How does a small protein grip a helical surface where greasy side chains sit among charged ones? It has to cover methionines and aromatic rings while leaving nearby acidic groups with either water or a suitable partner. That is the problem posed by this target, a helix-turn-helix transcriptional regulator from Vibrio.

The target sequence is: MIHIAANDVLSRLTSSLGTTSDQELALKLGVAKQTIATWKKRDKVPLDNIVEVAVGHKLSIDFLLFGEHKAVLTKRPDFRHWTKRIADINLAKLVYEKLDEELLLTEQGLNGETLSTILSAMNFVKDMLGEDVIFDEERHRGELDTGVMRFVAHYHEMMYITANNMVLGGKSK

The starting design, a 65-residue minibinder, is: SKEIAKFLRQLLVKIRVKFDEAMERFKKARDSGDEETKEKAMKELDILSKLRIKTLKLLFRVENQ

Folding the sequences together gives this model.
């Protein structure tokens, strides 16, 4: 369910009209300054005023009410799908770079095992991000670093278990 | 060195317990929007992961020479 916050709508109105204060906005809307304060306090979207201003200044009502959400709500090509795919490619690149530092993958080259390792490490990072979060390098650097280090710890544990199992299975004890 | 290996295995168990506790705190903080607790738990997870890696490497050397 979409919530339309009055402060966001009024902020977009201020920007669209080139005003810098509630007093200037009130003059443009033809209302008292206190009316704007009341709208903010009560989280009340001034639909009638928005329509009048949008018509008079040729502003997009969809932008004023929803901001950039309109592009997401249309039945155009799903940019969220492509954004996620591009973000996953960037994540894979960054995971590979950090894994190479920890495991020296560059000397092995890209093969099926290397790709499986990268994909497994990506899952550790995605577990840090949470469900349906699109990776963003600037916002999620910590999750990337910690997720990869969690995977590296897991990788070494699996190597230890494998070596220990071979010792247990191969010789009398 | 069987005594050293035994100590390292016991240390790994303690690290795993602390790691699981920190992971739970991280996920709860992330999902509730508690950024300060989330960041502290994430730093703890990073430290514990690095310690686990070092401990596993040492354990491997002690047992396999």

All structures and binding outcomes here come from computation, and none has been measured.

The binder's first helix lies against target Asp127, Met128 and Arg150, while its second runs along the target from Gly142 to Ala163. Throughout, residues numbered above 100 belong to the target and the rest to the binder. Each round edits the reference, meaning the best design so far, and edits carry forward only when the variant replaces it.

## Round 1

What do Arg9 to Gln, Phe26 to Leu and Glu63 to Asp do to binding? They are predicted to impair it severely.

In the reference, Phe26 rests on target Met128, while Glu63 hydrogen-bonds to target Tyr160 and Arg9 grazes it. All three replacements have less reach, but the variant cannot be placed confidently, so the cause stays open.

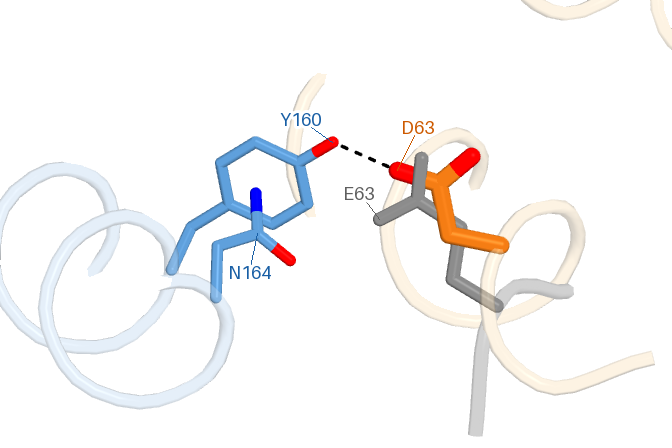
Glu63 to Asp is shown beside target Tyr160 and Asn164, with the old side chain gray, the new one orange and target residues blue. Here and below, any dashes link polar atoms that lie close in one sampled model; a bond that most other predictions lack is treated as absent in the text.

## Round 2

Are Lys27 to Asn and Met42 to Leu predicted to strengthen or weaken binding? They are predicted to weaken it greatly.

Lys27 forms a salt bridge with target Asp127, and Met42 nestles among Met128, Gly142, Glu143 and Thr146. No reliable complex emerges. Asparagine lacks the charge, and branched leucine may fit poorly where flexible methionine sits.

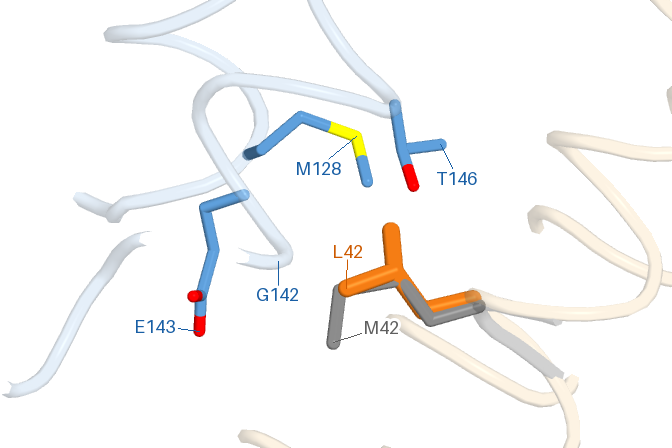
Met42 to Leu is overlaid on the reference pose among target Met128, Gly142, Glu143 and Thr146.

## Round 3

How does a variant with Arg30 to Met, Leu56 to Phe and Glu63 to Gln compare with the reference? It is expected to bind far more weakly.

Arg30 hydrogen-bonds to the backbone of target Asp127 and Met128, which methionine's side chain cannot imitate. Phenylalanine might crowd Leu56's seat against His156, Glu157 and Tyr160, and glutamine alters a hydrogen-bonding partner of Tyr160. With the variant's placement uncertain, these remain inferences.

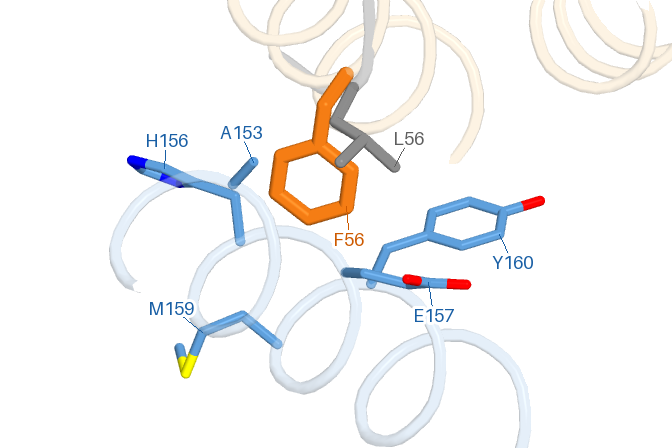
Leu56 to Phe is overlaid on the reference pose near target His156, Glu157 and Tyr160.

## Round 4

Which word fits binding after Arg9 to Tyr and Lys50 to Glu, stronger or weaker? Weaker, by a wide predicted margin.

Arg9 only brushes target Tyr160, and Lys50 leans on Met149. Removing two positive charges and adding a negative one may suit this acidic site poorly, though there is no dependable structure to check.

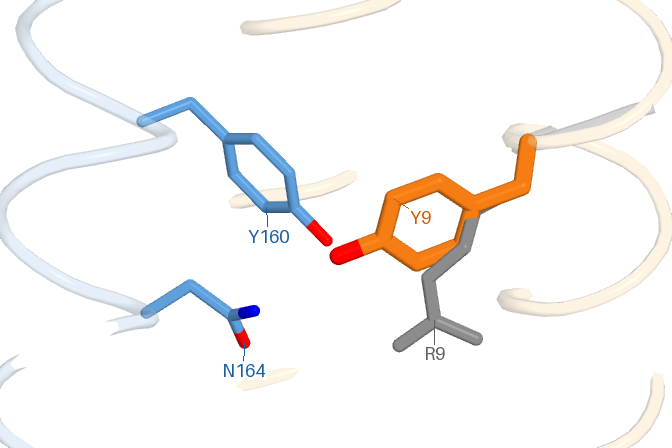
Arg9 to Tyr is overlaid on the reference pose beside target Tyr160 and Asn164.

## Round 5

What happens to binding with Phe19 to Tyr, Phe26 to Glu and Lys57 to Asn? Predicted binding suffers badly.

The original residues lie against target Arg150, Met128 and His156, respectively, and the variant finds no convincing position. One plausible cost is putting a charged group where a nonpolar ring covers methionine.

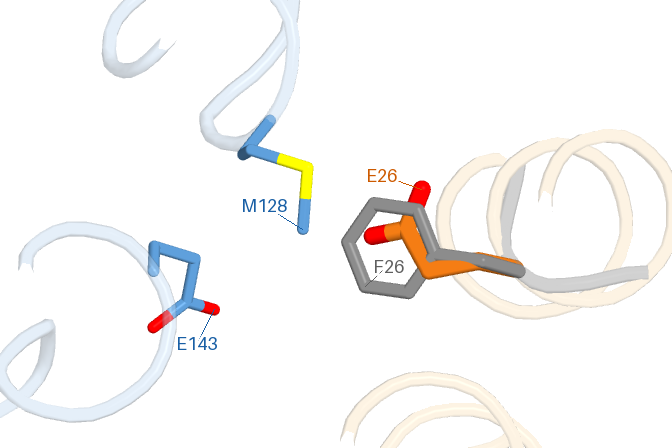
Phe26 to Glu is overlaid on the reference pose near target Met128 and Glu143.

## Round 6

Should Gln10 to Glu, Met42 to Glu and Asp46 to Thr strengthen or weaken binding? They are predicted to weaken it.

Of Met42's packing partners, Glu42 keeps only target Gly142, and it sits close to the like-charged Glu143. The Lys27 salt bridge and Arg30's contact with target Leu129 also disappear. Thr46 gains a hydrogen bond to target Thr146, but repulsion and lost packing probably outweigh it. Position 10 makes no lasting contact either way.

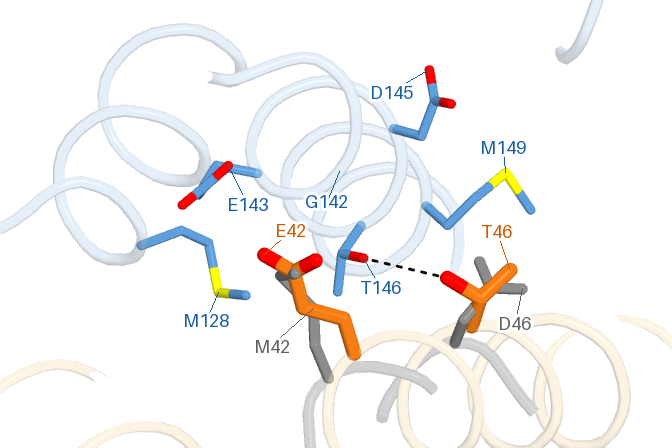
Met42 to Glu and Asp46 to Thr appear with target Met128, Gly142, Glu143 and Thr146.

## Round 7

How does the binder fare against the reference with Lys27 to Tyr and Lys57 to Leu? Its modelled binding is much weaker.

Tyrosine cannot reproduce Lys27's salt bridge to target Asp127, and leucine is shorter than the lysine resting on His156. Lost positive charge may matter, but the new contacts cannot be read reliably.

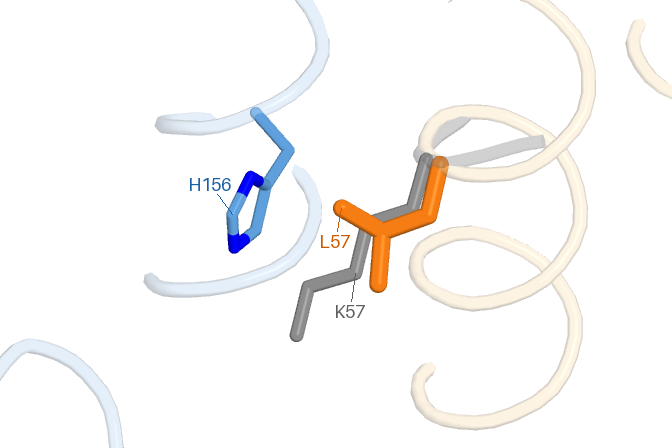
Lys57 to Leu is overlaid on the reference pose beside target His156.

## Round 8

Is binding stronger or weaker with Asp46 to Thr and Leu59 to Ala? Stronger, by prediction, and this variant becomes the reference.

Asp46 merely skims target Asp145, Thr146 and Met149, whereas Thr46 hydrogen-bonds to Thr146. Exchanging an acid near another acid for a neutral hydroxyl plausibly helps. Ala59 still meets target Tyr160, as leucine does. Elsewhere, Arg9 gains contact with target Met166 and Lys50 leaves Met149. Neither edit is tested alone.

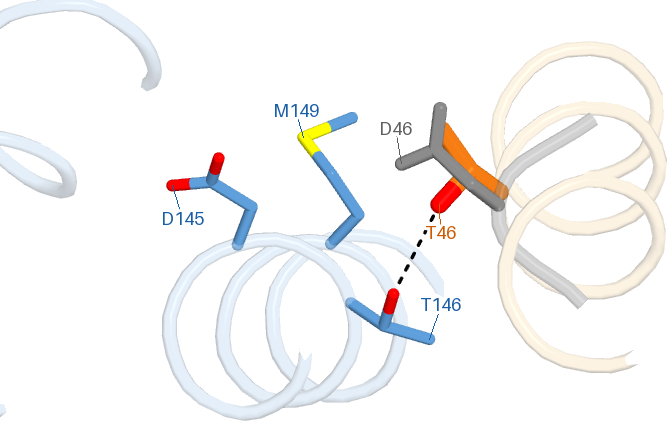
Asp46 to Thr appears with target Asp145, Thr146 and Met149.

## Round 9

What effect do Phe26 to Val, Lys57 to Arg and Phe60 to Pro have? They sharply impair computed binding.

Phe26 covers target Met128, Lys57 meets His156, and Phe60 lies on Tyr160 and Ala163. The variant has no trustworthy placement. Both rings are gone, and proline, lacking a backbone amide hydrogen, may disrupt the second helix.

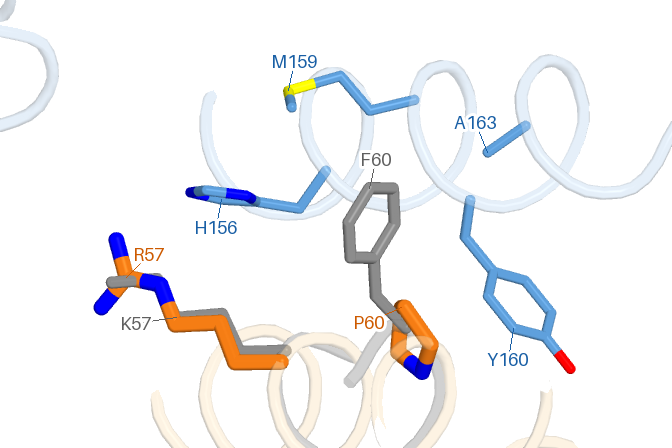
Phe60 to Pro and Lys57 to Arg are overlaid on the reference pose near target His156, Tyr160 and Ala163.

## Round 10

Do Phe26 to Glu and Leu45 to Lys strengthen or weaken binding? They are predicted to weaken it drastically.

Phe26 and Leu45 offer nonpolar surfaces to target Met128 and Thr146. Charged replacements would probably be costly to pull out of water, although no clear complex emerges to show this.

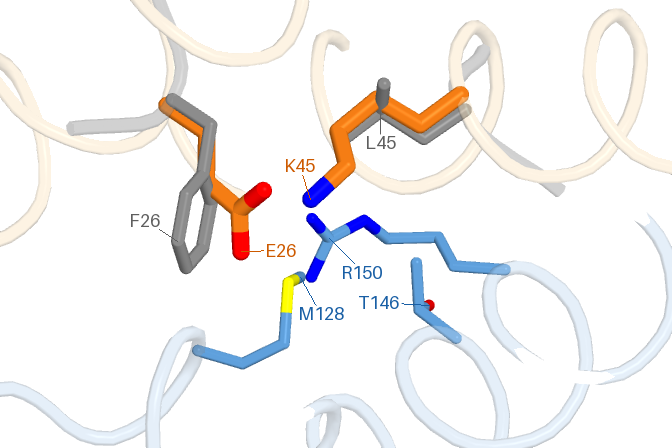
Leu45 to Lys and Phe26 to Glu are overlaid on the reference pose near target Met128, Thr146 and Arg150.

## Round 11

How does binding with Arg30 to Asn, Ser49 to Ala and Glu63 to Pro compare with the reference? It is predicted to be far weaker.

Arg30 bonds to the target backbone, Ser49 touches Met149, and Glu63 bonds to Tyr160. Asparagine may be too short to reach, and proline cannot supply glutamate's hydrogen bond. The variant's position is too uncertain to separate these effects.

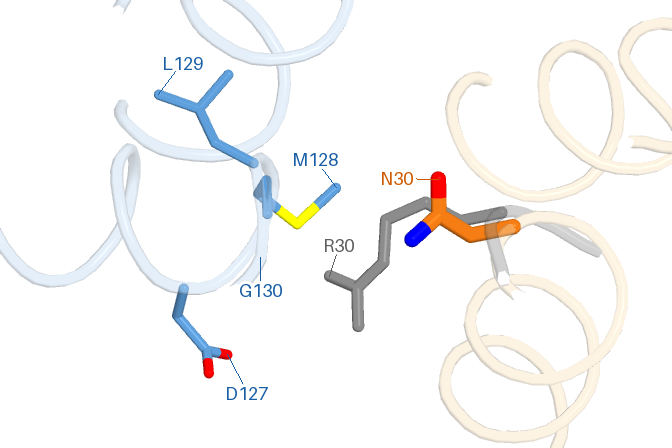
Arg30 to Asn is overlaid on the reference pose beside target Asp127, Met128, Leu129 and Gly130.

## Round 12

Which describes binding after Phe26 to Trp, Met42 to Tyr and Glu63 to Ile, stronger or weaker? Much weaker, in the prediction.

Phe26 and Met42 both press on target Met128, so enlarging them together may overfill that space. Isoleucine also cannot keep Glu63's hydrogen bond to Tyr160. No dependable arrangement is found.

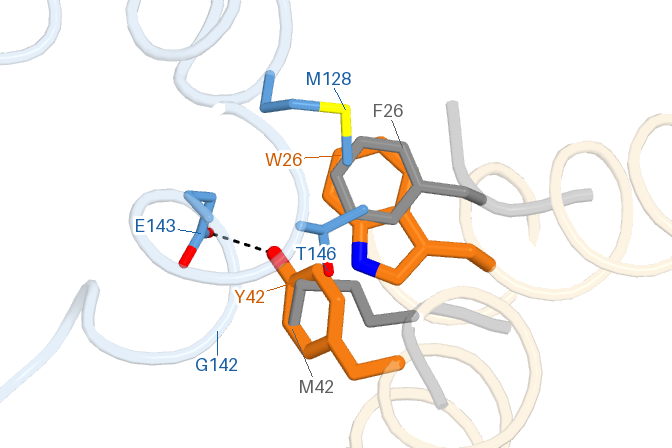
Met42 to Tyr and Phe26 to Trp appear with target Met128, Gly142, Glu143 and Thr146.

## Round 13

What do Arg16 to Trp and Phe60 to Ile do to binding? They are expected to impair it heavily.

Arg16 hardly reaches target Lys171, while Phe60 rests on Tyr160 and Ala163. The variant cannot be positioned with confidence, and these contacts do not explain so large a loss.

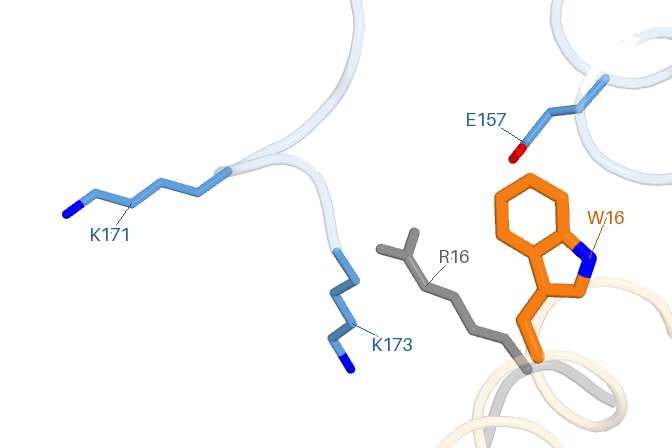
Arg16 to Trp is overlaid on the reference pose near target Glu157, Lys171 and Lys173.

## Round 14

Will Asp20 to Phe, Arg52 to Lys and Lys57 to Glu strengthen or weaken binding? They are predicted to weaken it greatly.

Asp20 has no regular target partner, Arg52 pairs with target Glu157, and Lys57 lies against His156. Lysine preserves the charge at 52, whereas Glu57 might be repelled by the acidic site. Without a reliable complex, no single edit can be blamed.

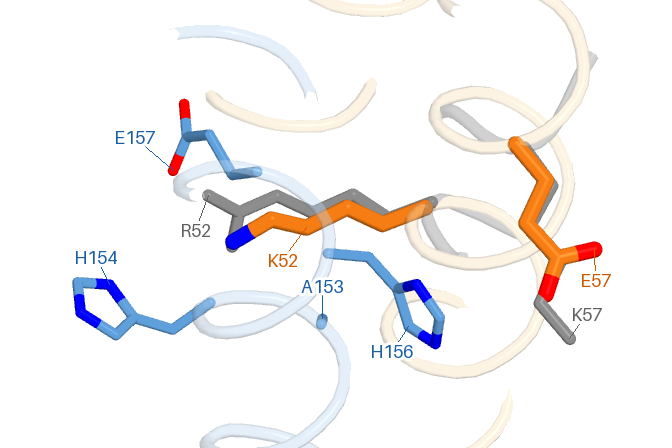
Arg52 to Lys and Lys57 to Glu are overlaid on the reference pose near target Ala153, His156 and Glu157.

## Round 15

How does a variant with Ser49 to Tyr and Leu56 to Asn measure up to the reference? It is modelled as binding far more weakly.

Little Ser49 sits against target Met149, where tyrosine may not fit. Asparagine would offer a polar amide in place of Leu56's nonpolar contact with His156, Glu157 and Tyr160. The new geometry remains unresolved.

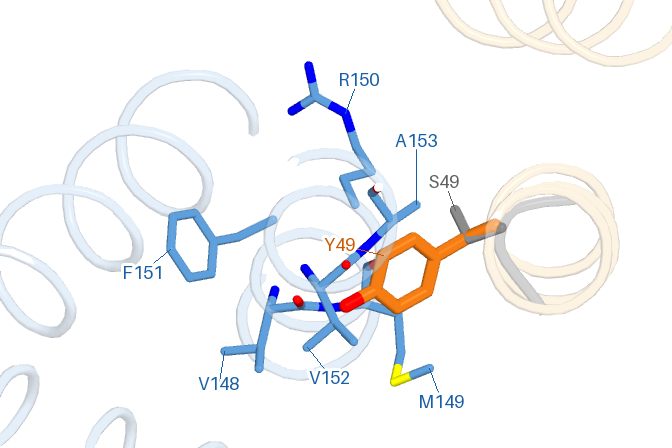
Ser49 to Tyr is overlaid on the reference pose near target Met149, Arg150, Val152 and Ala153.

## Round 16

Is binding stronger or weaker with Glu63 to Asp and Asn64 to Leu? Neither; it is predicted to be about equal, so the reference stays.

Asp63 keeps the hydrogen bond and packing with target Tyr160. Position 64 trades glancing contacts with Ala163 and Asn164 for one with Val167, and Lys50 returns to Met149. The shorter acid seems tolerable, which points suspicion in round 1 toward the other edits.

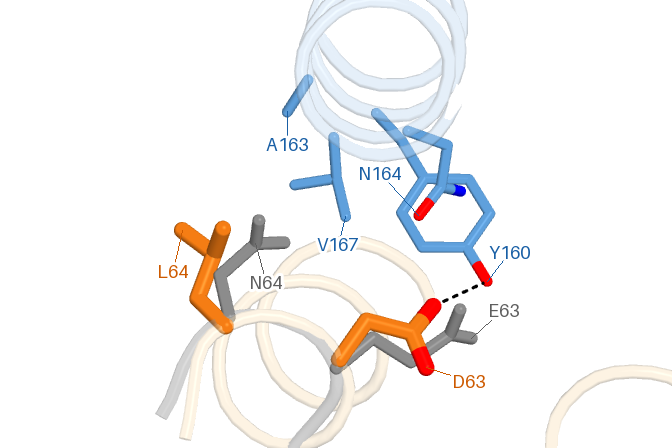
Glu63 to Asp and Asn64 to Leu appear with target Tyr160, Ala163, Asn164 and Val167.

## Round 17

What effect do Phe7 to Ala, Arg52 to Lys and Phe60 to Val have? They enhance predicted binding, and all three pass into the new reference.

Lys52 keeps arginine's contact with target Ala153 and its salt bridge to Glu157, and now also packs against that glutamate. Val60 retains Tyr160 but releases Ala163, Arg9 leaves Met166, and position 7 has no steady partner before or after. A closer fit at 52 may help, but the credit belongs to the combination.

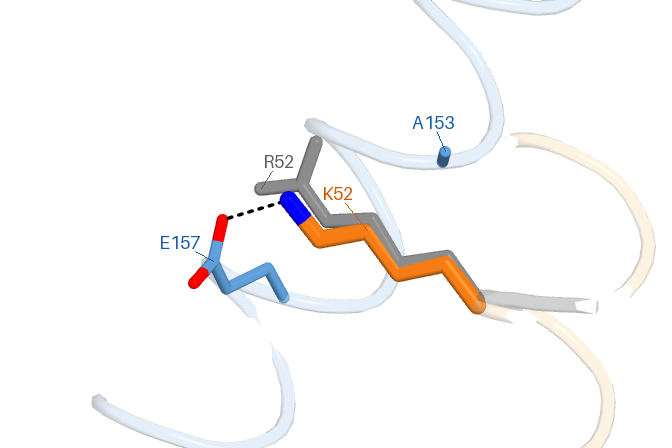
Arg52 to Lys appears with target Ala153 and Glu157.

## Round 18

Do Glu21 to Ala, Glu39 to Leu and Ala59 to Leu strengthen or weaken binding? Neither; predicted binding stays about the same, and the reference is kept.

Positions 21 and 39 make no sustained target contact, and either residue at 59 touches Tyr160. Since restoring leucine appears to matter little, Thr46 is the likelier source of the gain in round 8.

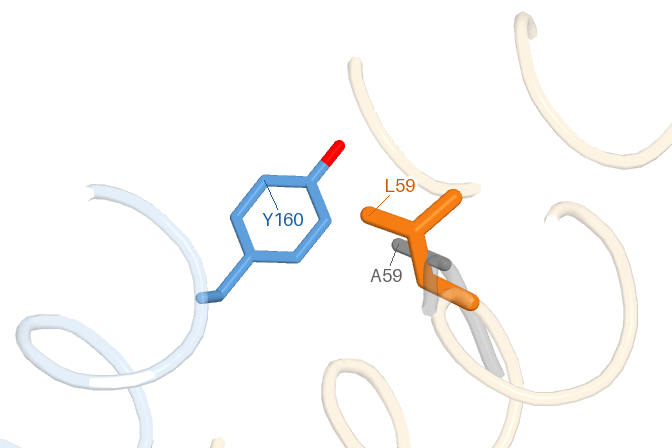
Ala59 to Leu appears beside target Tyr160.

## Round 19

How does binding with Arg9 to Tyr, Lys52 to Leu and Ala59 to Asn compare with the reference? It is computed to be far weaker.

Leu52 keeps target Ala153 but loses the salt bridge to Glu157. Arg9 hydrogen-bonds to Tyr160 in this reference, whereas Tyr9 only grazes it. Asn59 still meets that ring and Leu12 joins it, but Val60 and Glu63 both let go. Losses around Glu157 and Tyr160 probably act together.

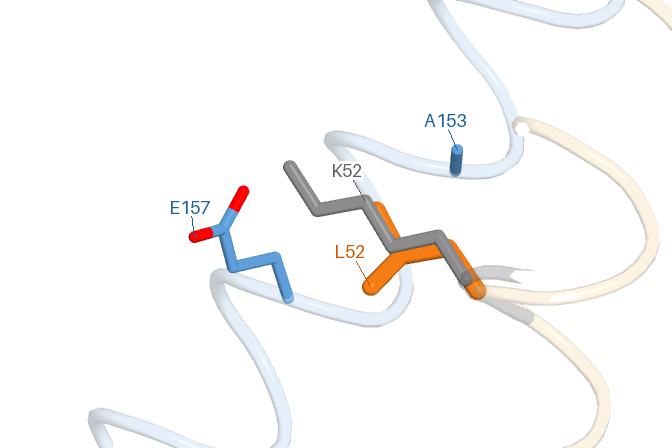
Lys52 to Leu appears with target Ala153 and Glu157.

## What this target wants

The best design is the round 17 variant, predicted to bind far better than the start. It carries Phe7 to Ala, Asp46 to Thr, Arg52 to Lys, Leu59 to Ala and Phe60 to Val.

Its sequence is: SKEIAKALRQLLVKIRVKFDEAMERFKKARDSGDEETKEKAMKELTILSKLKIKTLKLAVRVENQ

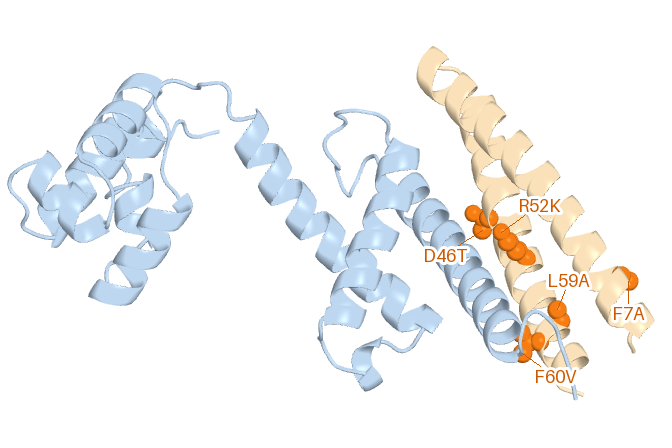
The final complex shows the target in pale blue and the binder in pale orange, with side chains that differ from the start as orange spheres.

Because edits always come in groups, preferences at single positions are inferences. Around target Met128, the predictions favor a nonpolar cluster of binder Met23, Phe26 and Met42. Beside it, Lys27 and Lys38 pair with target Asp127 and Glu143, and Arg30 bonds to the target backbone.

Along the second helix, they favor a neutral hydrogen-bonding residue at 46 for target Thr146, a small residue at 49, nonpolar side chains at 45, 53 and 56, and a positive charge at 52 for Glu157. Target Tyr160 is well served by hydrogen bonds from Arg9 and an acid at 63, with nonpolar packing from 59 and 60, where alanine and valine suffice.

The predictions disfavor combinations that charge or resize the cluster around Met128, remove positive partners of the target's acids, crowd position 49 or put proline in the second helix.